Target, a bacterial SRPBCC family protein: MKYTTEIEINKPIDRVIALFDNPDNMKEWMEGLQSFEPISGTPGEPGAKSRLKFKMGNREMEMIETVTVRNLPDEFTGTYEAQGASTTVKNSFIKISDSKTKYITEHEFQAKGIMKIVAFLMPGAFKKQSMKFLTAFKNFAESQE

Starting design, an 82-residue minibinder: SEEELAEAIYEYYKKEFKEKVKENGAISKEGKEEIAQELLDEQIDELYSAFLINGPVFGKDSLEDIEMVTNIFKEAKEKVLQ

The site was a largely hydrophobic cavity between the target's strands and helices, lined by residues including F54, M63, F109, F126 and F133. The binder placed the end of helix 2 and the following loop (G55 to F58) there, while helices 1 and 3 covered a neighbouring patch running from target I114 to M122. All structures and binding outcomes here were predicted, and none was measured.

## Step 1: L52Y and P56Y

With L52Y and P56Y, the binder greatly underperformed the starting design in silico. Binder P56 had nestled against target M30, F54 and F133, whereas tyrosine only grazed E31, M56 and Q129. On helix 2, binder Y52 kept target F54 but traded M63 for M61. The larger rings probably fitted poorly, and the starting design remained the running best.

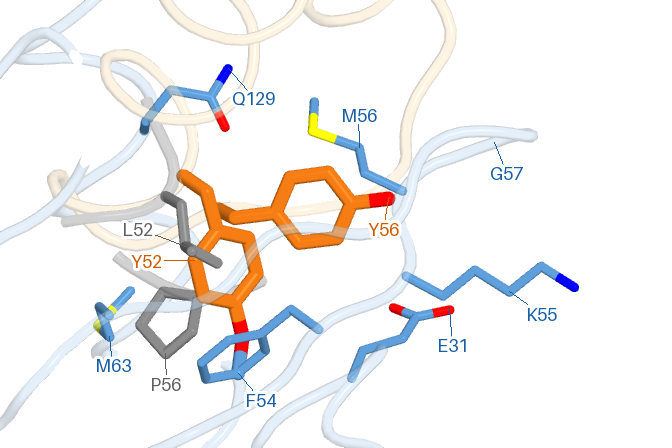
P56Y and L52Y, with old side chains in gray, new ones in orange and target residues, including E31, F54, M56 and Q129, in blue. The close-ups each come from a single predicted structure, whose polar contacts are dashed; the discussion ignores those that don't recur across predictions.

## Step 2: A50E and D65W

A50E with D65W made predicted affinity much lower. Binder A50 had touched target M115 and F126; glutamate kept M115 and met A85 instead of F126, bringing a presumably costly charge into nonpolar surroundings. On helix 3, tryptophan lay against target V118 and M122 but gave up aspartate's salt bridge to K128.

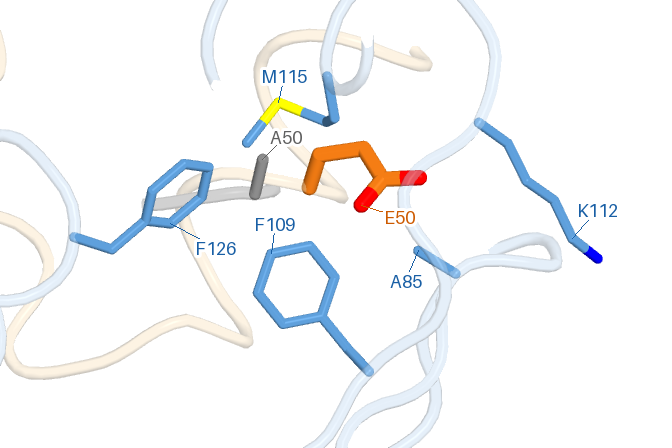
A50E among target A85, F109, M115 and F126.

## Step 3: I9V and F58L

The predicted effect of I9V and F58L was neutral, and neither was kept. Valine on helix 1 still reached target I114. In the loop, leucine held target M56 but released M61, which binder L52 picked up. Smaller hydrophobic side chains seemed tolerable at both positions.

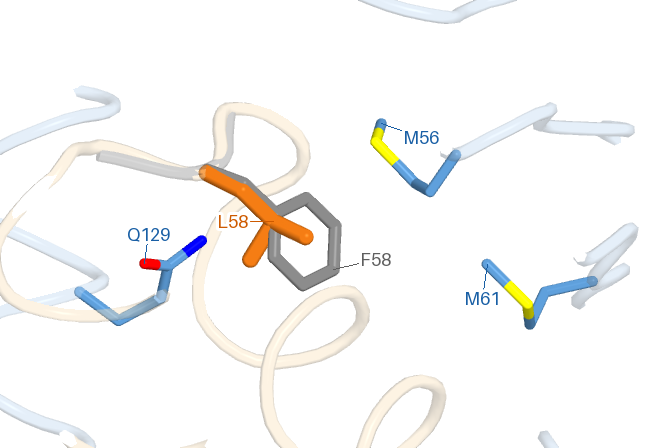
F58L beside target M56, M61 and Q129.

## Step 4: Y12H and P56G

Y12H and P56G together underperformed the running best in silico. Binder Y12 had covered target G113, I114 and I117, but histidine retained only I114. Glycine scarcely reached proline's partners, target M30, F54 and F133. Removing the proline ring may have cost both packing and loop rigidity.

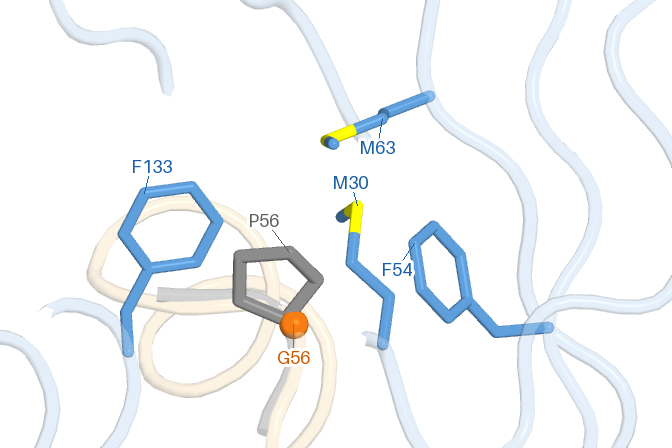
P56G with target M30, F54, M63 and F133.

## Step 5: N54Q and D65T

After N54Q and D65T, predicted affinity was about the same, so the running best stood. Like asparagine, glutamine hydrogen-bonded to target Y3, although contact with F109 and the backbone bond to S130 disappeared. Threonine lost the salt bridge to target K128 and only brushed M122, suggesting that this charge pair was dispensable.

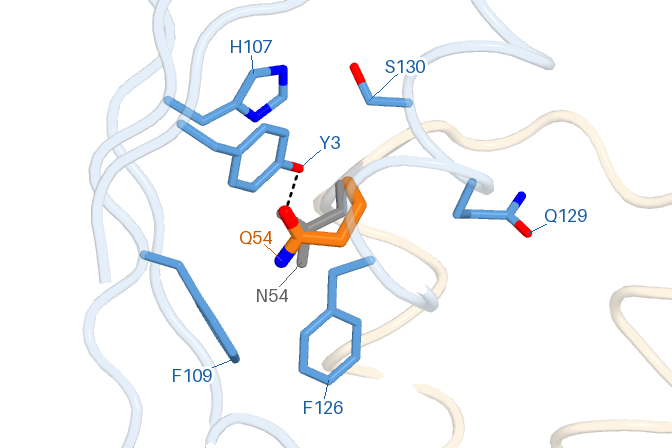
N54Q near target Y3, F109, F126, Q129 and S130.

## Step 6: F51I and P56A

F51I plus P56A had a strongly negative predicted effect. Binder F51 had spread across target A125, F126 and Q129, while isoleucine reached F126 alone. Alanine made no lasting contact in place of proline's. Two nearby pieces of hydrophobic packing thus shrank at once, and their costs could not be separated.

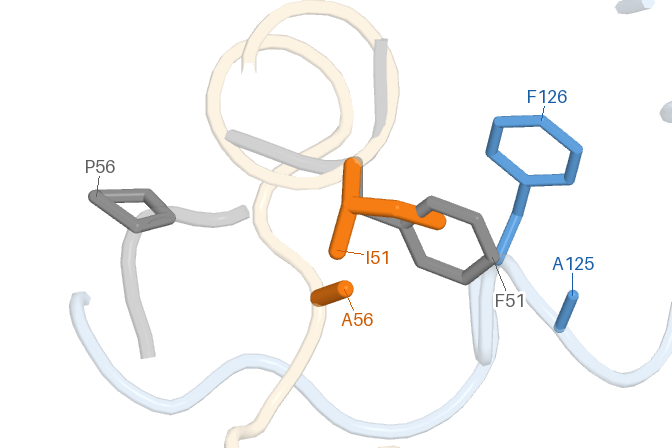
P56A and F51I near target A125 and F126, with the old binder laid onto the new pose.

## Step 7: I9V and G55P

Predicted affinity was far lower with I9V and G55P. Binder V9 preserved the contact with target I114. Proline pressed against target Q129, S130 and F133, but glycine's backbone hydrogen bond to Q129 was gone. Since I9V had been tolerated in step 3, the likelier cause was proline, which lacks an amide hydrogen and restricts backbone shape.

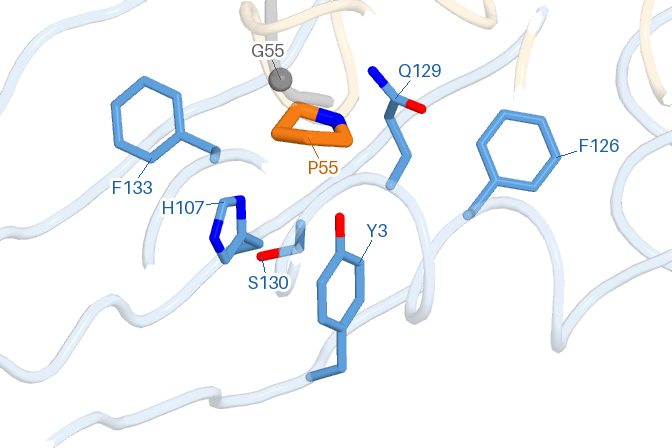
G55P with target Y3, Q129, S130 and F133.

## Step 8: G55F and V57L

The G55F and V57L variant underperformed by a wide margin in silico. Both original residues had hydrogen-bonded to target Q129 through their backbones, and neither replacement did. Phenylalanine touched target F133, while leucine kept F133 and exchanged A136 for M30. The added bulk may have pushed the loop out of position.

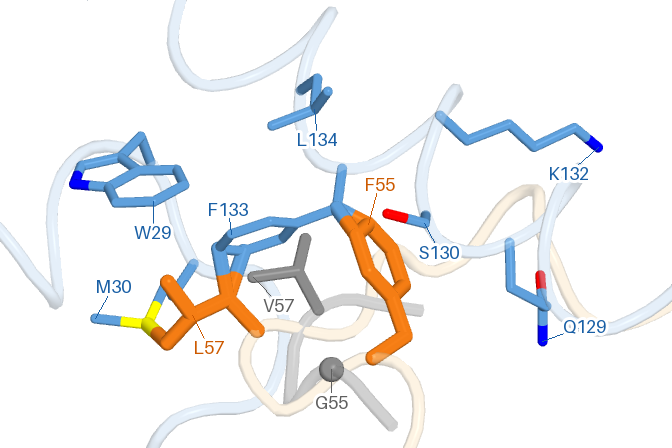
V57L and G55F near target M30, Q129 and F133, with the old binder laid onto the new pose.

## Step 9: L52Y and I53V

Combining L52Y with I53V lowered predicted affinity. Binder I53 had reached across the target's strands to M63, Y80, A82, A85, S86, T87 and F109; valine, one carbon smaller, held only T87 and F109. Binder Y52 kept leucine's partners and added target M61. An underfilled pocket was a plausible explanation, though tyrosine may have contributed.

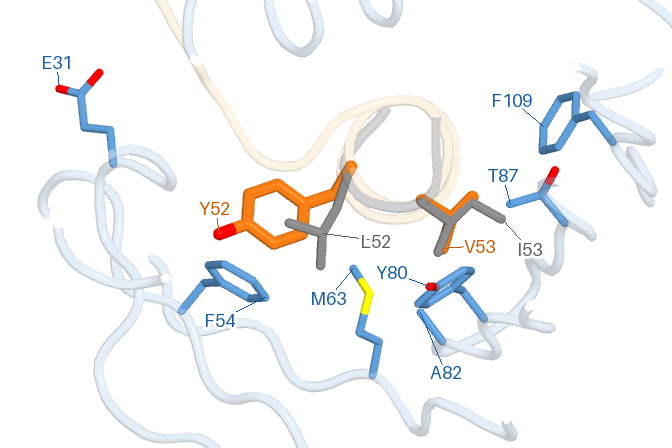
I53V and L52Y among target F54, M63, Y80, T87 and F109.

## Step 10: I9V and P56V

For I9V with P56V, the predicted effect was negative. Binder V9 again stayed on target I114. Binder V56, however, touched target Q129 instead of M30, F54 and F133. Valine is hydrophobic and close to proline in size, so the ring's shape or backbone constraint probably mattered too.

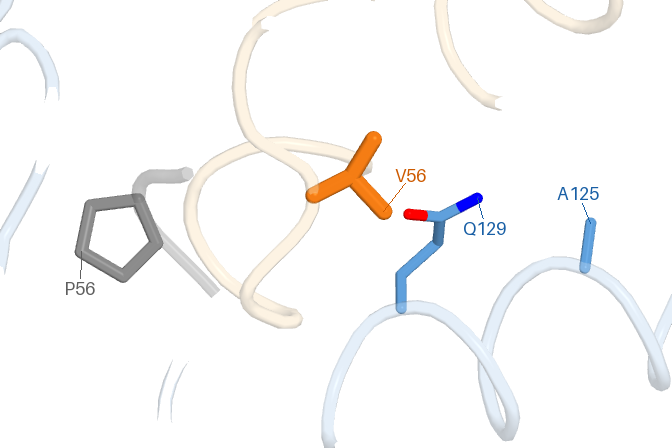
P56V beside target A125 and Q129, with the old binder laid onto the new pose.

## Step 11: Y12I and F73G

Y12I and F73G performed on a par with the running best in silico and were not carried forward. Isoleucine left target G113 but retained I114 and I117. On helix 3, glycine gave up phenylalanine's contact with target I114. That aromatic contact appeared nonessential, perhaps because other binder residues still covered I114.

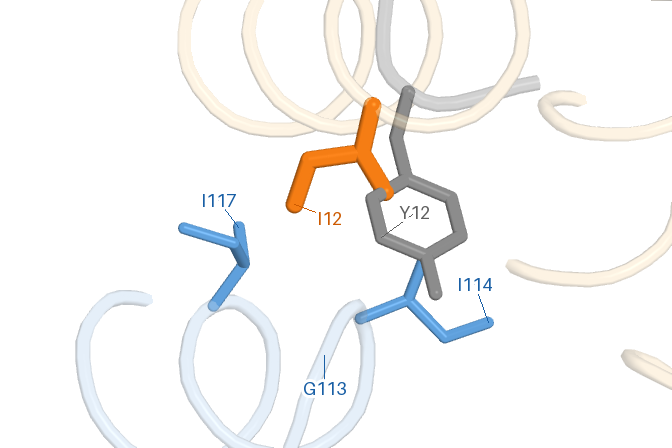
Y12I against target G113, I114 and I117.

## Step 12: L5Q and A50E

L5Q and A50E gave sharply lower predicted affinity. Binder L5 had rested on target V118, L121 and M122, whereas glutamine kept only L121, hydrogen-bonding to its backbone. Binder E50 again swapped target F126 for A85. The repeat suggested that glutamate suited this spot poorly, although it was never tested alone.

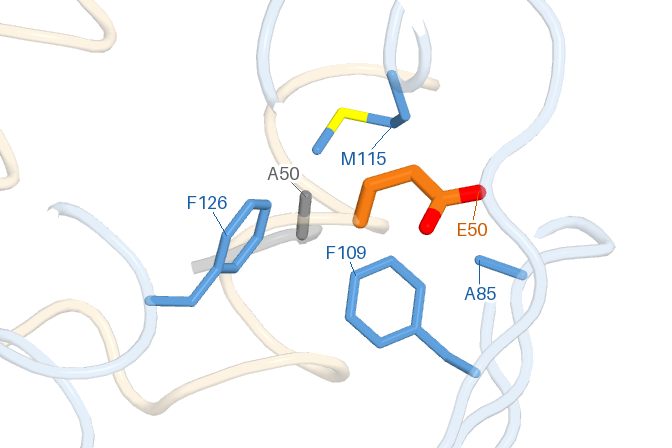
A50E next to target A85, F109, M115 and F126.

## Step 13: L52E and I53Y

The predicted effect of L52E with I53Y was severely negative. The variant could not be placed reliably on the target, so its contacts offered no explanation. Chemistry suggested two problems: a charge where leucine had met target F54 and M63, and a large ring in the pocket that isoleucine had filled.

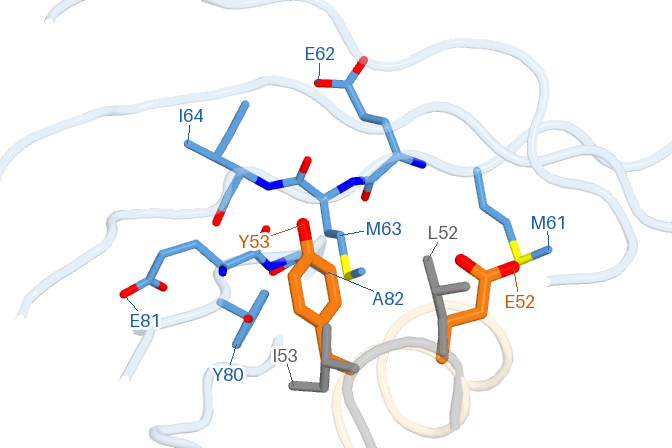
I53Y and L52E near target M61, M63, Y80 and A82, with the variant laid onto the earlier design's pose.

## Step 14: Y12H and G55Y

Carrying Y12H and G55Y, the binder heavily underperformed in silico. Histidine again lost target G113 and I117. Tyrosine reached target V89, H107 and F133 but lacked glycine's backbone bond to Q129. As with proline and phenylalanine at binder position 55, new packing seemed a poor substitute for the original loop geometry.

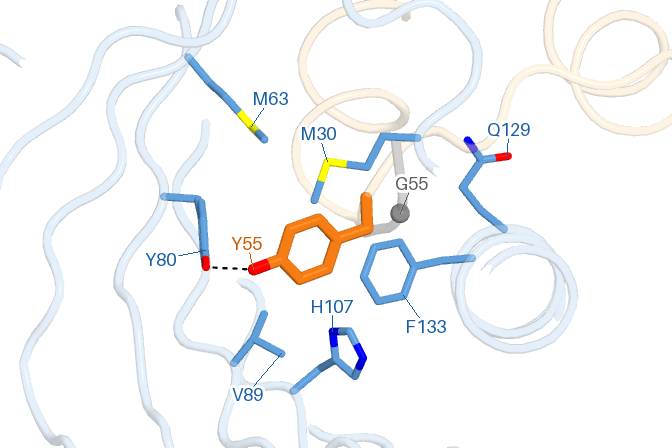
G55Y among target V89, H107, Q129 and F133.

## Step 15: Q43P and F58Y

Predicted affinity came out lower for Q43P and F58Y. Binder Q43 had leaned on target I114; proline only skimmed I114 and M115, and may have distorted helix 2. Tyrosine kept target M56, left M61 and gained packing and a backbone hydrogen bond with E31. Either mutation could have been responsible.

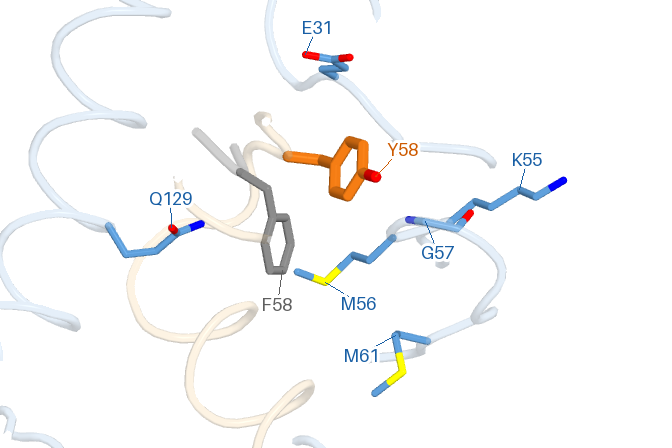
F58Y beside target E31, M56 and M61.

## Step 16: E46S and N54S

E46S with N54S outperformed the starting design in silico and became the running best. Binder E46 had lain against target Q83 and G84, while serine hydrogen-bonded to Q83. Binder S54 gave up target Y3 and F109 but kept F126, Q129 and a hydrogen bond from its backbone to S130. Elsewhere, the backbone of binder E42 bonded to target Q83, and binder D61 formed a salt bridge with target K132. The shorter side chains may have let helix 2 settle more favorably, but neither could be credited alone.

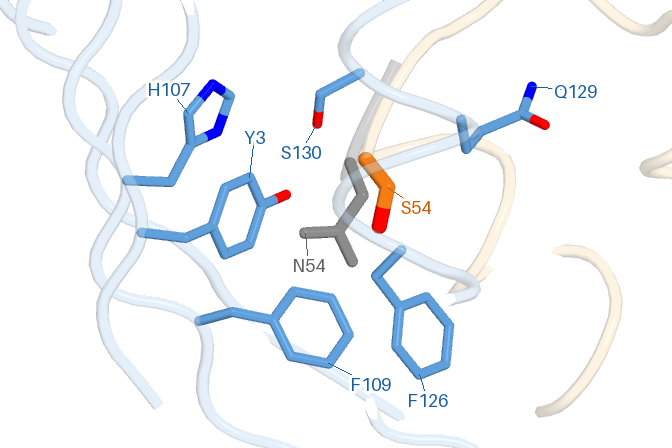
N54S with target Y3, F109, F126, Q129 and S130.

## Step 17: I9V and Q43F

Adding I9V and Q43F made predicted affinity higher, and both joined the two serines in the running best. Binder F43 contacted target I114 as glutamine had, while V9 now only grazed target I114 and I117. Binder S49 gained a hydrogen bond to the backbone of target G84. Phenylalanine plausibly matched the nonpolar I114 better than an amide did, although the gain belonged to the pair.

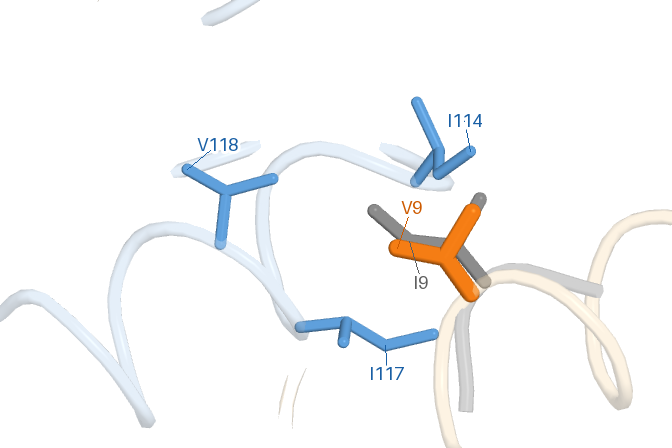
I9V near target I114, I117 and V118.

## Step 18: Y12F and M68V

Against the updated running best, Y12F and M68V had a negative predicted effect. Phenylalanine preserved tyrosine's contacts with target G113, I114 and I117. On helix 3, valine no longer reached target M122 as methionine had. That lost reach offered one explanation, though a role for tyrosine's hydroxyl could not be excluded.

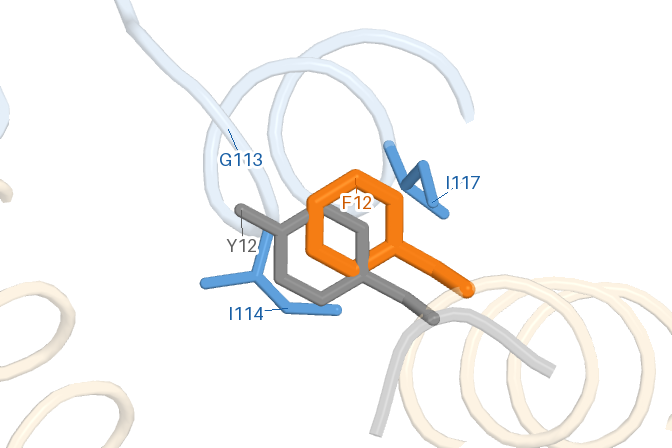
Y12F against target G113, I114 and I117.

## Step 19: F51R and F58W

F51R and F58W left predicted affinity far lower. Arginine abandoned target A125, F126 and Q129 and made only glancing contact with M56. Tryptophan went the other way, from target M56 to A125 and F126, and binder P56 lost target M30 and F54. The exchange suggested a rearranged pose, perhaps because arginine's charge was unwelcome in the hydrophobic site.

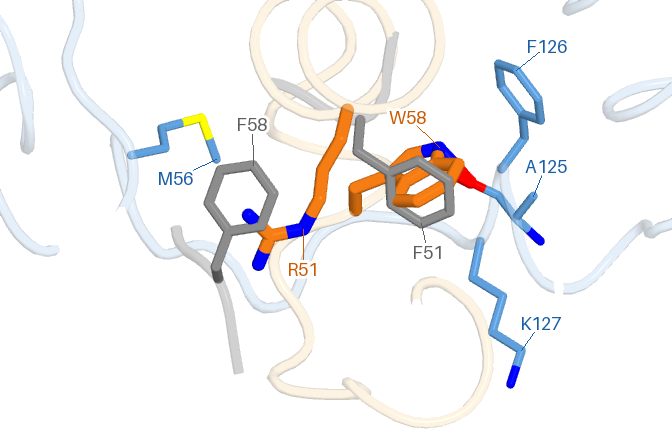
F58W and F51R near target M56, A125 and F126, with the old binder laid onto the new pose.

## The resulting design

The overall best came from step 17 and carried I9V, Q43F, E46S and N54S. It far outperformed the starting design in silico, and its interface was predicted with confidence.

Final sequence: SEEELAEAVYEYYKKEFKEKVKENGAISKEGKEEIAQELLDEFIDSLYSAFLISGPVFGKDSLEDIEMVTNIFKEAKEKVLQ

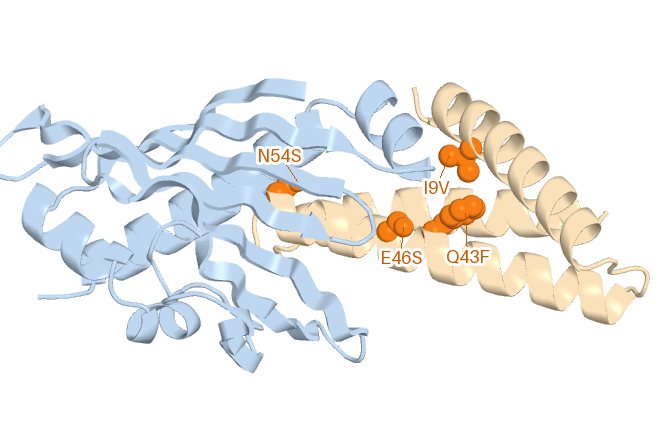
The whole final complex, with the target in pale blue, the binder in pale orange and the side chains changed from the start as orange spheres.

## What the target wanted

The predictions favored a closely fitted hydrophobic end to binder helix 2: a small A50 beside target M115, an aromatic F51 on target A125 and F126, and aliphatic L52 and I53 against the target's strands. In the loop they favored G55, P56 and V57, with backbone hydrogen bonds to target Q129 and proline against target M30, F54 and F133. Every variant that replaced binder G55 or P56 had lower predicted affinity.

Around this core, the models preferred small polar serines at binder positions 46 and 54, introduced together, and phenylalanine at 43 paired with valine at 9. Binder L5, Y12 and M68 supplied nonpolar cover for the target patch from I114 to M122, while binder positions 58, 65 and 73 each tolerated a smaller residue.

Mutations always came in pairs, so lessons about single positions remained inferences. With that caution, the predictions argued against charges at binder positions 50 to 52, tyrosine at 52, shrinking or enlarging I53, proline within helix 2, and changes to the loop's glycine and proline.